Scientist: The target is an archaeal protein containing a pyridoxamine 5'-phosphate oxidase N-terminal domain. What is the site like?

Colleague: It combines strands, loops and parts of helices, with aromatic, aliphatic and positively charged side chains.

Scientist: The binder is a 117-residue nanobody, and numbering is sequential along each chain.

Target sequence: MDSKIIKLFEEPNLVFIATIMKDGSPQLSPVWADFKDEHVLVNTAEGRIKHKNVLRDPRVAISVVNHNNPLDMTTIRGKVIDIIPDYEYKHANKLTKKYMGKEKYPFKQPGEKRIIFKILPEKVFVLPKLKMNQDC

Starting nanobody: EVQLVESGGGLVQPGRSLTLSCAASGINVRLFEMGWYRQAPGKQRELVAAILGGITNYADSVKGRFTISRDNAKNSIYLQMNSLRPEDTALYYCAAKGAPDTGYIYWGQGTQVTVSS

Backbone model:
């Protein structure tokens, strides 16, 4: 994976995931995510629409856009290859540090179980570099 | 430690304009869904406007009259309210959603807007 793409996931950038509804239509939602060992890791909860969708059809699309430069963006088509329990909120805490600068995930809900989608990238698209007009 | 502090409310005549401000701390307004809600006496709190990643969304009752905006350097959001009507009278709240898909919302204290002759 290109180091510039890994950096987009390491920095606190907005990430969206598209999953496939039962009728084949797309469902798009914002998520917190990072990148580890050639996989995108998305944090979510058991029972969400995206969770039910990926259990039925593991195909996903992901977008990440540099919050400081929207022309610096990457889209990924891939598959959820594993769904891992987020024991003791370890992943949620890491993402809380990245996105909020806080040590502990503050959004715990009674009965909620956090989970991690482990996503294998299959096709990666980077926005082509655009030539700017010198008068601008 | 997330704090949202609204300001800019007041009494205005119908047809006039008002700008609300919300200063945020403990979250980065660029990375979180931010919004304005309002609650009129005897009614439920309703969404007025929201912004996430530069994408805005408005209640039908305010489209074309209200504009939500964001100043990343001041870590603040604003609501420009034009063509105010008596039915816009409400307590206006700044809000920030927590992490995606949690349902958790941080609320400000609210700022009163009264539109009256």
């Amino acid at each position: 994976m290109d180091s510039k793409i890994i950096k987009l996931f390491e920095e606190p950038n907005l990430v969206f995931i598209a999953t496939i509804m039962k009728d084949g239509s797309p469902q798009l939602s914002p998520v917190w995510a990072d990148f580890k060992d050639e996989h995108v890791l998305v944090n979510t909860a058991e029972g969400r629409i995206k969770h039910k969708n990926v259990l039925r059809d593991p195909r996903v699309a992901i977008s990440v856009v540099n919050h400081n430069n929207p022309l610096d963006m990457t889209t990924i088509r891939g598959k959820v290859i594993d769904i891992i329990p987020d024991y003791e909120y370890k992943h949620a805490n890491k993402l809380t540090k990245k996105y909020m600068g806080k040590e502990k995930y503050p959004f715990k809900q009674p009965g909620e179980k956090r989970i991690i989608f482990k996503i294998l990238p299959e096709k990666v698209f980077v926005l082509p570099k655009l030539k700017m007009n010198q008068d601008c | 430690e997330v704090q949202l502090v609204e300001s800019g409310g007041g009494l205005v005549q119908p047809g006039r304009s008002l700008t609300l401000s919300c200063a945020a701390s403990g979250i980065n307004v660029r990375l979180f869904e931010m919004g304005w809600y309002r609650q009129a006496p005897g009614k439920q709190r309703e969404l007025v406007a929201a912004i996430l990643g530069g994408i805005t969304n408005y209640a039908d009752s305010v489209k074309g009259r209200f504009t939500i905006s964001r100043d990343n350097a001041k870590n603040s959001i604003y609501l420009q309210m034009n063509s105010l009507r008596p039915e816009d009278t409400a307590l206006y709240y700044c809000a920030a959603k927590g992490a995606p898909d949690t349902g958790y919302i941080y609320w400000g204290q609210g700022t009163q807007v009264t539109v009256s002759s």

How are the designs compared?

Colleague: Structures and outcomes alike are computed, so the rankings reflect predicted interfaces and no measured affinity.

Scientist: What does p.Leu52Phe do in CDR2?

Colleague: Binder Leu52 rests against target Leu14 and Pro30. With phenylalanine, predicted affinity decreases sharply, and the nanobody cannot be placed reliably. The rigid ring is probably too bulky for this hydrophobic patch.

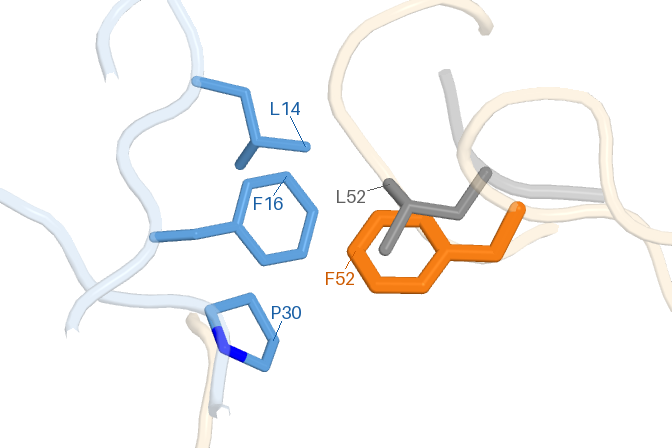
The p.Leu52Phe mutation, with the old side chain gray, the new one orange, and target Leu14, Phe16 and Pro30 blue. Dashes in these pictures mark polar contacts in a single prediction; some don't hold up in repeat predictions, and the text doesn't count them.

Scientist: And p.Leu31Met, in CDR1?

Colleague: Binder Leu31 touches Pro12 in a target loop. The modelled interaction gets much weaker than the start's, with no dependable arrangement. Both residues are hydrophobic, so leucine's branched shape may be what matters.

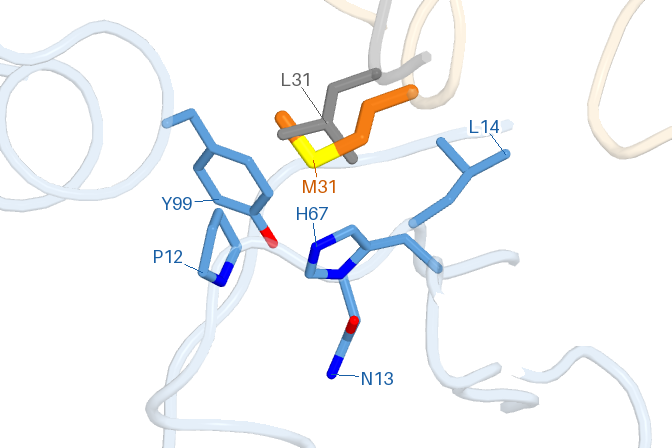
The p.Leu31Met mutation beside target Pro12, Asn13, Leu14 and His67.

Scientist: What about its neighbour, with p.Arg30Gly?

Colleague: Binder Arg30 lies against target His67 and hydrogen-bonds to that residue's backbone and to target Asn68. Predicted affinity increases, and this becomes the working design. Gly30 only grazes target Leu14 and His67, while binder Leu31 gains contact with target Asn13. Removing the long side chain may let CDR1 settle more closely, outweighing the lost hydrogen bonds.

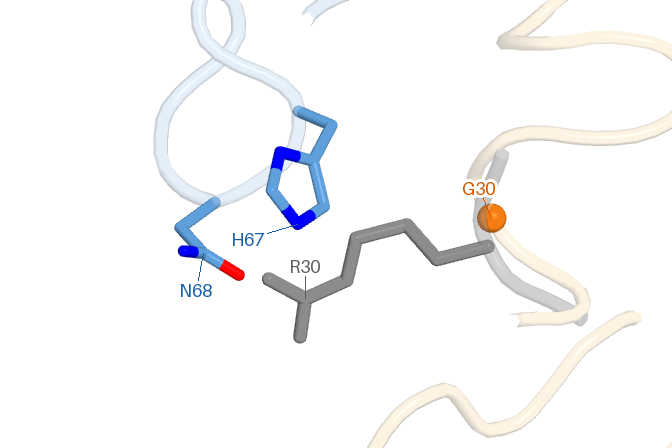
The p.Arg30Gly mutation with target His67 and Asn68.

Scientist: On that background, how does p.Phe32Tyr fare?

Colleague: Phe32, in CDR1, nestles against target Trp32 and Met100. This design is far inferior by the score, and its placement is uncertain. Tyrosine adds only a hydroxyl, which suggests that these nonpolar surroundings have no room or partner for one.

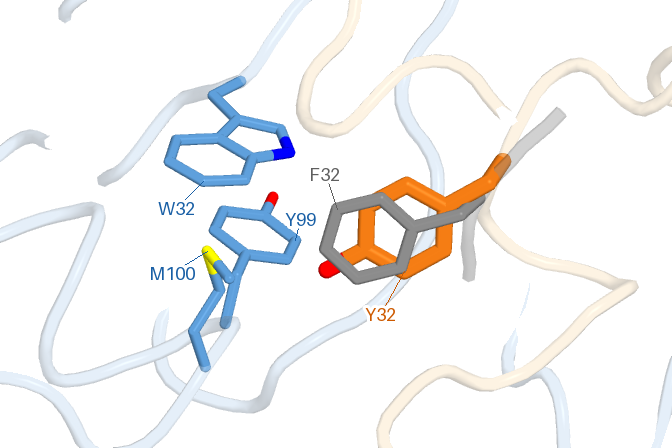
The p.Phe32Tyr mutation near target Trp32, Tyr99 and Met100.

Scientist: What happens in CDR3 with p.Tyr104Val?

Colleague: Binder Tyr104 leans on Phe107 in a target loop. The modelled interaction gets weaker. Valine still reaches that ring, but probably offers it less surface than an aromatic side chain does.

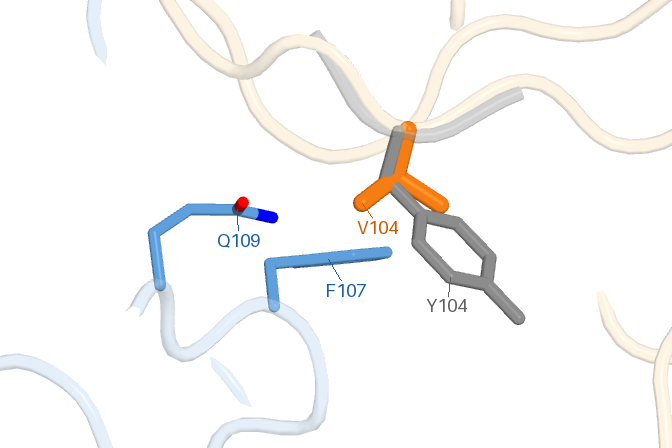
The p.Tyr104Val mutation with target Phe107 and Gln109.

Scientist: And p.Tyr104Gly?

Colleague: This replaces the same tyrosine against target Phe107. Predicted affinity decreases greatly, and no trustworthy complex emerges. The order of tyrosine, then valine, then glycine fits a need for side-chain surface to cover the target's ring, though glycine may also loosen the loop.

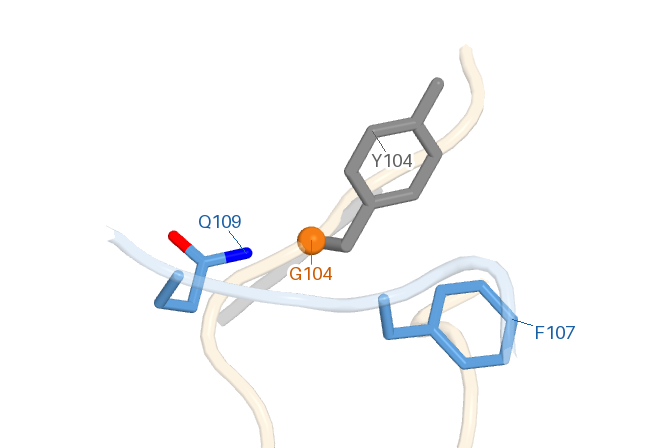
The p.Tyr104Gly mutation with target Phe107 and Gln109.

Scientist: What does p.Leu31Met do now that the binder has Gly30?

Colleague: Here Leu31 touches target Pro12, Asn13 and His67. The modelled interaction again gets far weaker, leaving the new contacts unclear. Seeing this on both backgrounds supports the idea that leucine's shape suits the spot.

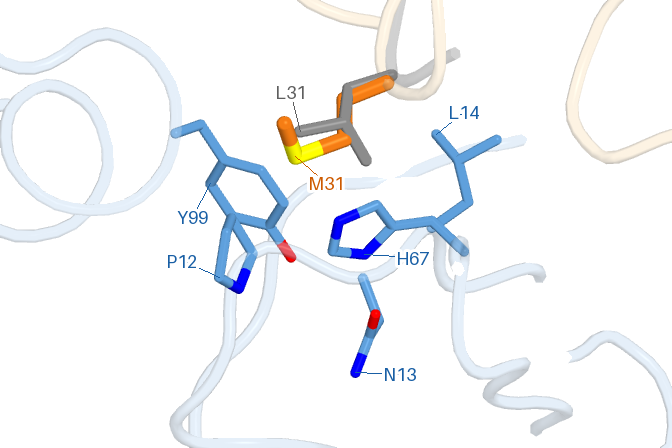
The p.Leu31Met mutation among target Pro12, Asn13, His67 and Tyr99.

Scientist: How about p.Thr56Ile, in CDR2?

Colleague: Binder Thr56 has no consistent contact with the target. The design is superior by the score, so Ile56 joins Gly30 in the working design. Isoleucine has no regular target partner either, and the contacts do not explain the gain.

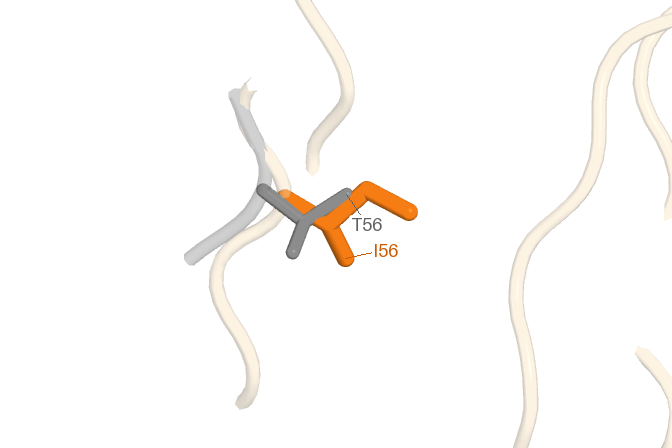
The p.Thr56Ile mutation, with no target residue near enough to draw.

Scientist: What follows from p.Phe32Arg?

Colleague: Binder Phe32 sits against target Trp32 and Met100. Predicted affinity decreases steeply, and the binding geometry is unresolved. Burying a charge there is probably costly. Together with the tyrosine result, this points to a preference for a wholly nonpolar side chain.

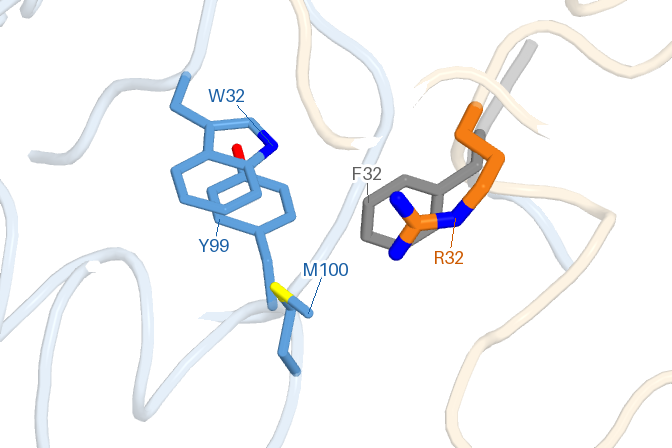
The p.Phe32Arg mutation near target Trp32, Tyr99 and Met100.

Scientist: And p.Pro100Ile, in CDR3?

Colleague: Binder Pro100 fits against target Pro30, Val31 and Trp32. The modelled interaction gets much weaker. Ile100 keeps target Trp32, now meets target Asn43, Leu95, Tyr105 and Phe107, and makes a backbone hydrogen bond to target Arg114.

Its neighbours change too. Binder Ala99 trades its packing against target Trp32 and Phe107 for backbone hydrogen bonds with target Val31 and Trp32. Binder Asp101 exchanges its salt bridge with target Arg114 for a backbone hydrogen bond. Proline probably holds the loop in a shape whose loss the new contacts cannot repay.

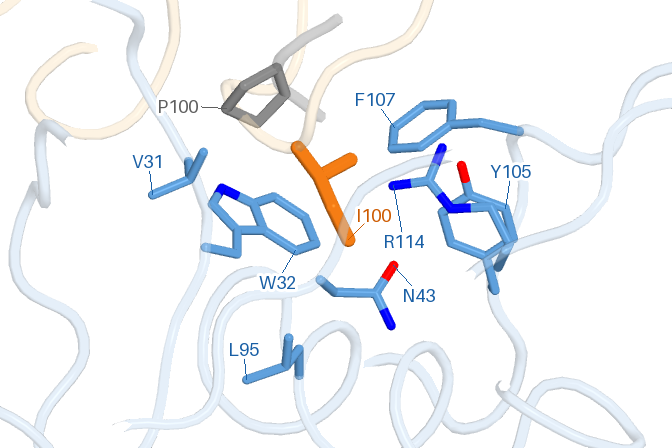
The p.Pro100Ile mutation among target Val31, Trp32, Asn43, Leu95, Tyr105, Phe107 and Arg114.

Scientist: What does p.Gly26His do in CDR1?

Colleague: Binder Gly26 just brushes target Met100. Predicted affinity is essentially unchanged, and the working design keeps glycine. Histidine finds no lasting target contact, which suggests that this position is peripheral.

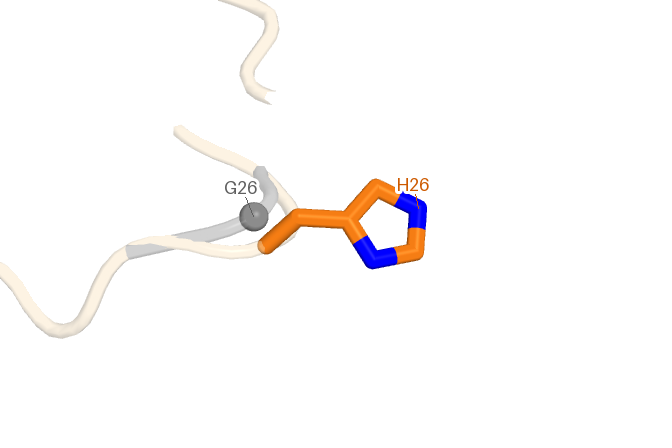
The p.Gly26His mutation, with no target residue within drawing range.

Scientist: How does p.Ile105Tyr fare?

Colleague: Binder Ile105, in CDR3, has no persistent target partner. The modelled interaction gets stronger, and the mutation is carried forward with Gly30 and Ile56. The tyrosine makes no steady target contact either. An effect on loop shape is possible, but the contacts offer no explanation.

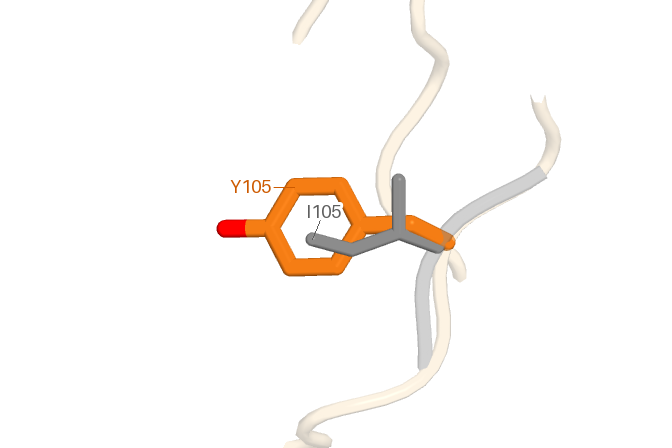
The p.Ile105Tyr mutation, with no target residue close enough to show.

Scientist: What about p.Leu31His?

Colleague: Binder Leu31 still lies against target Pro12, Asn13 and His67. By the score, histidine is far inferior, and the complex is too uncertain to read. Neither this polar ring nor flexible methionine substitutes for leucine, so a branched hydrophobic side chain seems preferred.

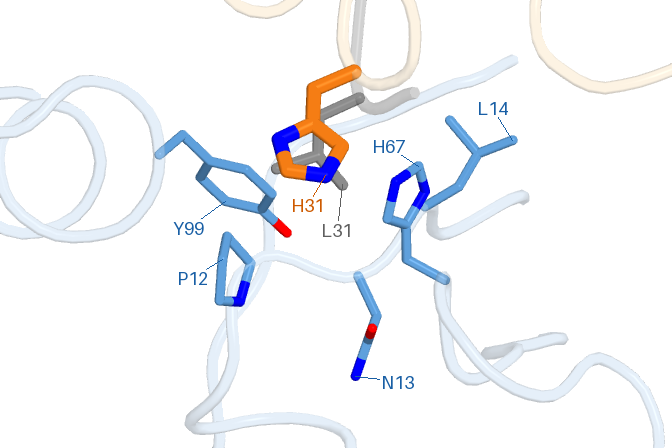
The p.Leu31His mutation beside target Pro12, Asn13, Leu14 and His67.

Scientist: And p.Asp101Tyr, in CDR3?

Colleague: Binder Asp101 forms salt bridges with target Arg48, Lys50 and Arg114, and hydrogen-bonds to target Thr44. It also rests against that Arg48 and makes a backbone hydrogen bond to it. Predicted affinity decreases drastically, with no reliable placement. A small carboxylate suits this positive cluster, whereas tyrosine removes the charge and probably crowds the space.

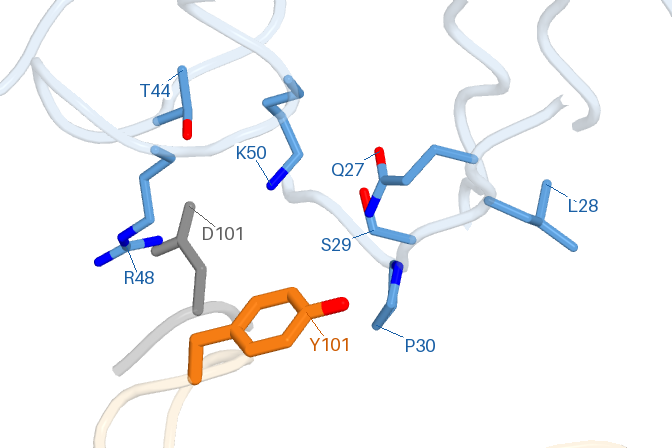
The p.Asp101Tyr mutation with target Pro30, Thr44, Arg48 and Lys50.

Scientist: What happens with p.Gly53Arg?

Colleague: Gly53, in CDR2, makes only glancing contact with target Leu14. The modelled interaction gets far weaker, and where the arginine would sit is unclear. There may be no room for it, or the turn may need a backbone shape that glycine adopts more easily.

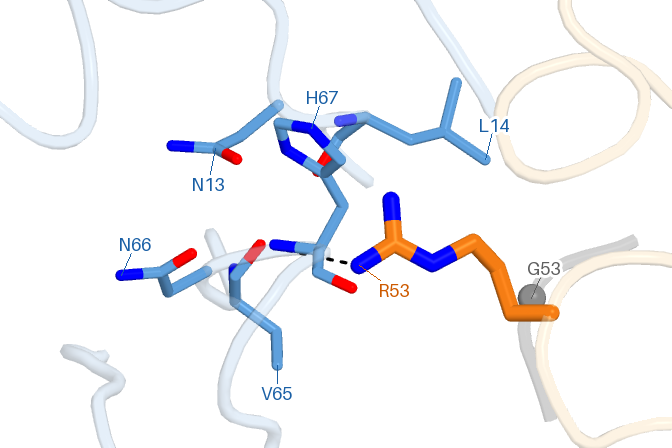
The p.Gly53Arg mutation near target Asn13, Leu14, Val65, Asn66 and His67.

Scientist: How does p.Gly98Phe compare with the working design?

Colleague: Gly98, in CDR3, lightly touches target Phe107. The design is greatly inferior by the score and yields no convincing arrangement. Aromatic rings can pair well, but this one probably lacks the space.

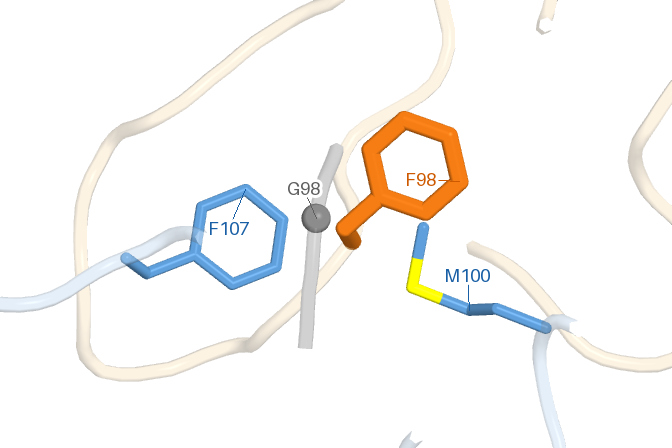
The p.Gly98Phe mutation with target Met100 and Phe107.

Scientist: And p.Gly98Leu?

Colleague: It replaces the same glycine at the edge of target Phe107. Predicted affinity again decreases sharply, without a dependable structure. Aliphatic and aromatic replacements fare alike, suggesting that the trouble is bulk or the loss of glycine's backbone freedom.

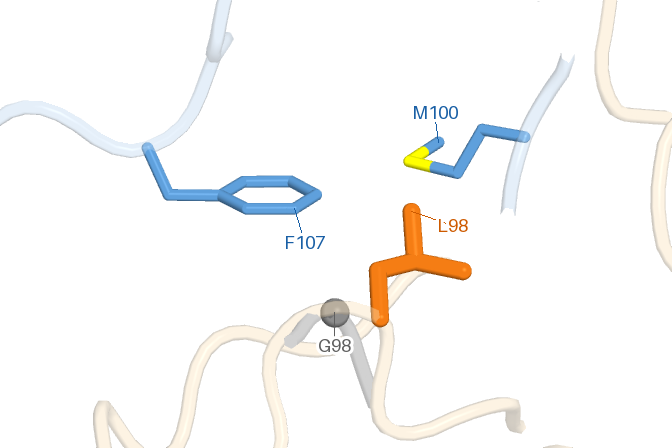
The p.Gly98Leu mutation with target Met100 and Phe107.

Scientist: What does p.Thr102Tyr do?

Colleague: Thr102, in CDR3, sits against target Phe107. The modelled interaction gets much weaker. The new tyrosine hydrogen-bonds to target Tyr105, Glu112 and Arg114, and lies against target Tyr105, Phe107, Gln109 and Glu112. The binder's own Tyr105 now reaches target Phe107, but binder Tyr104 loses that contact, and binder Asp101 loses its backbone hydrogen bond to target Arg48. The larger residue seems to win its contacts by displacing more valuable ones.

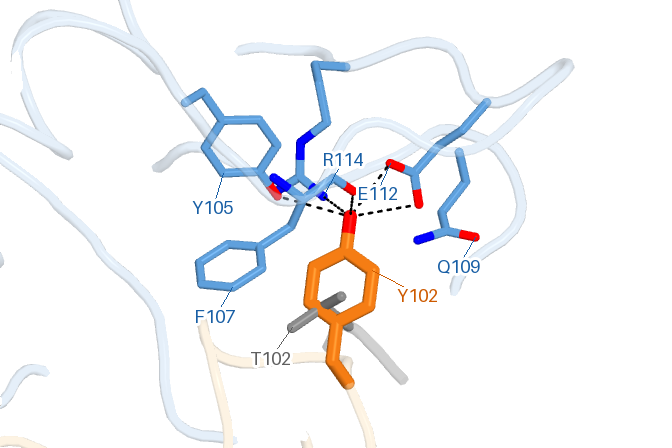
The p.Thr102Tyr mutation among target Tyr105, Phe107, Gln109, Glu112 and Arg114.

Scientist: Which design ranks highest overall?

Colleague: The one carrying p.Arg30Gly + p.Thr56Ile + p.Ile105Tyr. It is far superior to the start by the score, and its interface is predicted with confidence.

Its sequence is: EVQLVESGGGLVQPGRSLTLSCAASGINVGLFEMGWYRQAPGKQRELVAAILGGIINYADSVKGRFTISRDNAKNSIYLQMNSLRPEDTALYYCAAKGAPDTGYYYWGQGTQVTVSS

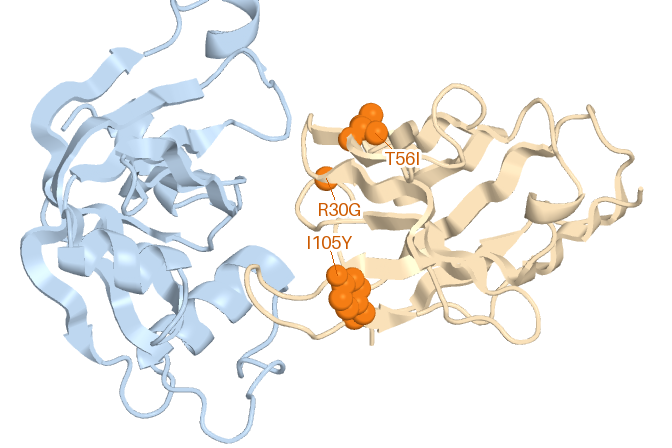
The whole final complex, with the target pale blue, the binder pale orange, and side chains that differ from the start as orange spheres.

Scientist: So what does this target want from a binder?

Colleague: The predictions favor a CDR3 that places a small acidic residue, Asp101, among target Arg48, Lys50 and Arg114, with a rigid Pro100 against target Pro30, Val31 and Trp32. Binder Ala99, Thr102, Tyr104 and Tyr106 gather around target Phe107, with threonine preferred to tyrosine at 102 and the aromatic ring preferred at 104.

In the other loops, they favor closely fitted nonpolar side chains: binder Leu31 against target Pro12, Asn13 and His67, binder Phe32 against target Trp32 and Met100, and binder Leu52 against target Leu14, Phe16 and Pro30. Binder Ile55 also meets target Phe16. Glycine is preferred to arginine at binder position 30, and binder Ile56 and Tyr105 help for reasons the contacts leave open.

The predictions disfavor bulk at binder positions 53 and 98, polarity at 32, and reshaping the leucines at 31 and 52. They also weigh against extra CDR3 contacts that come at the expense of the network around binder Asp101.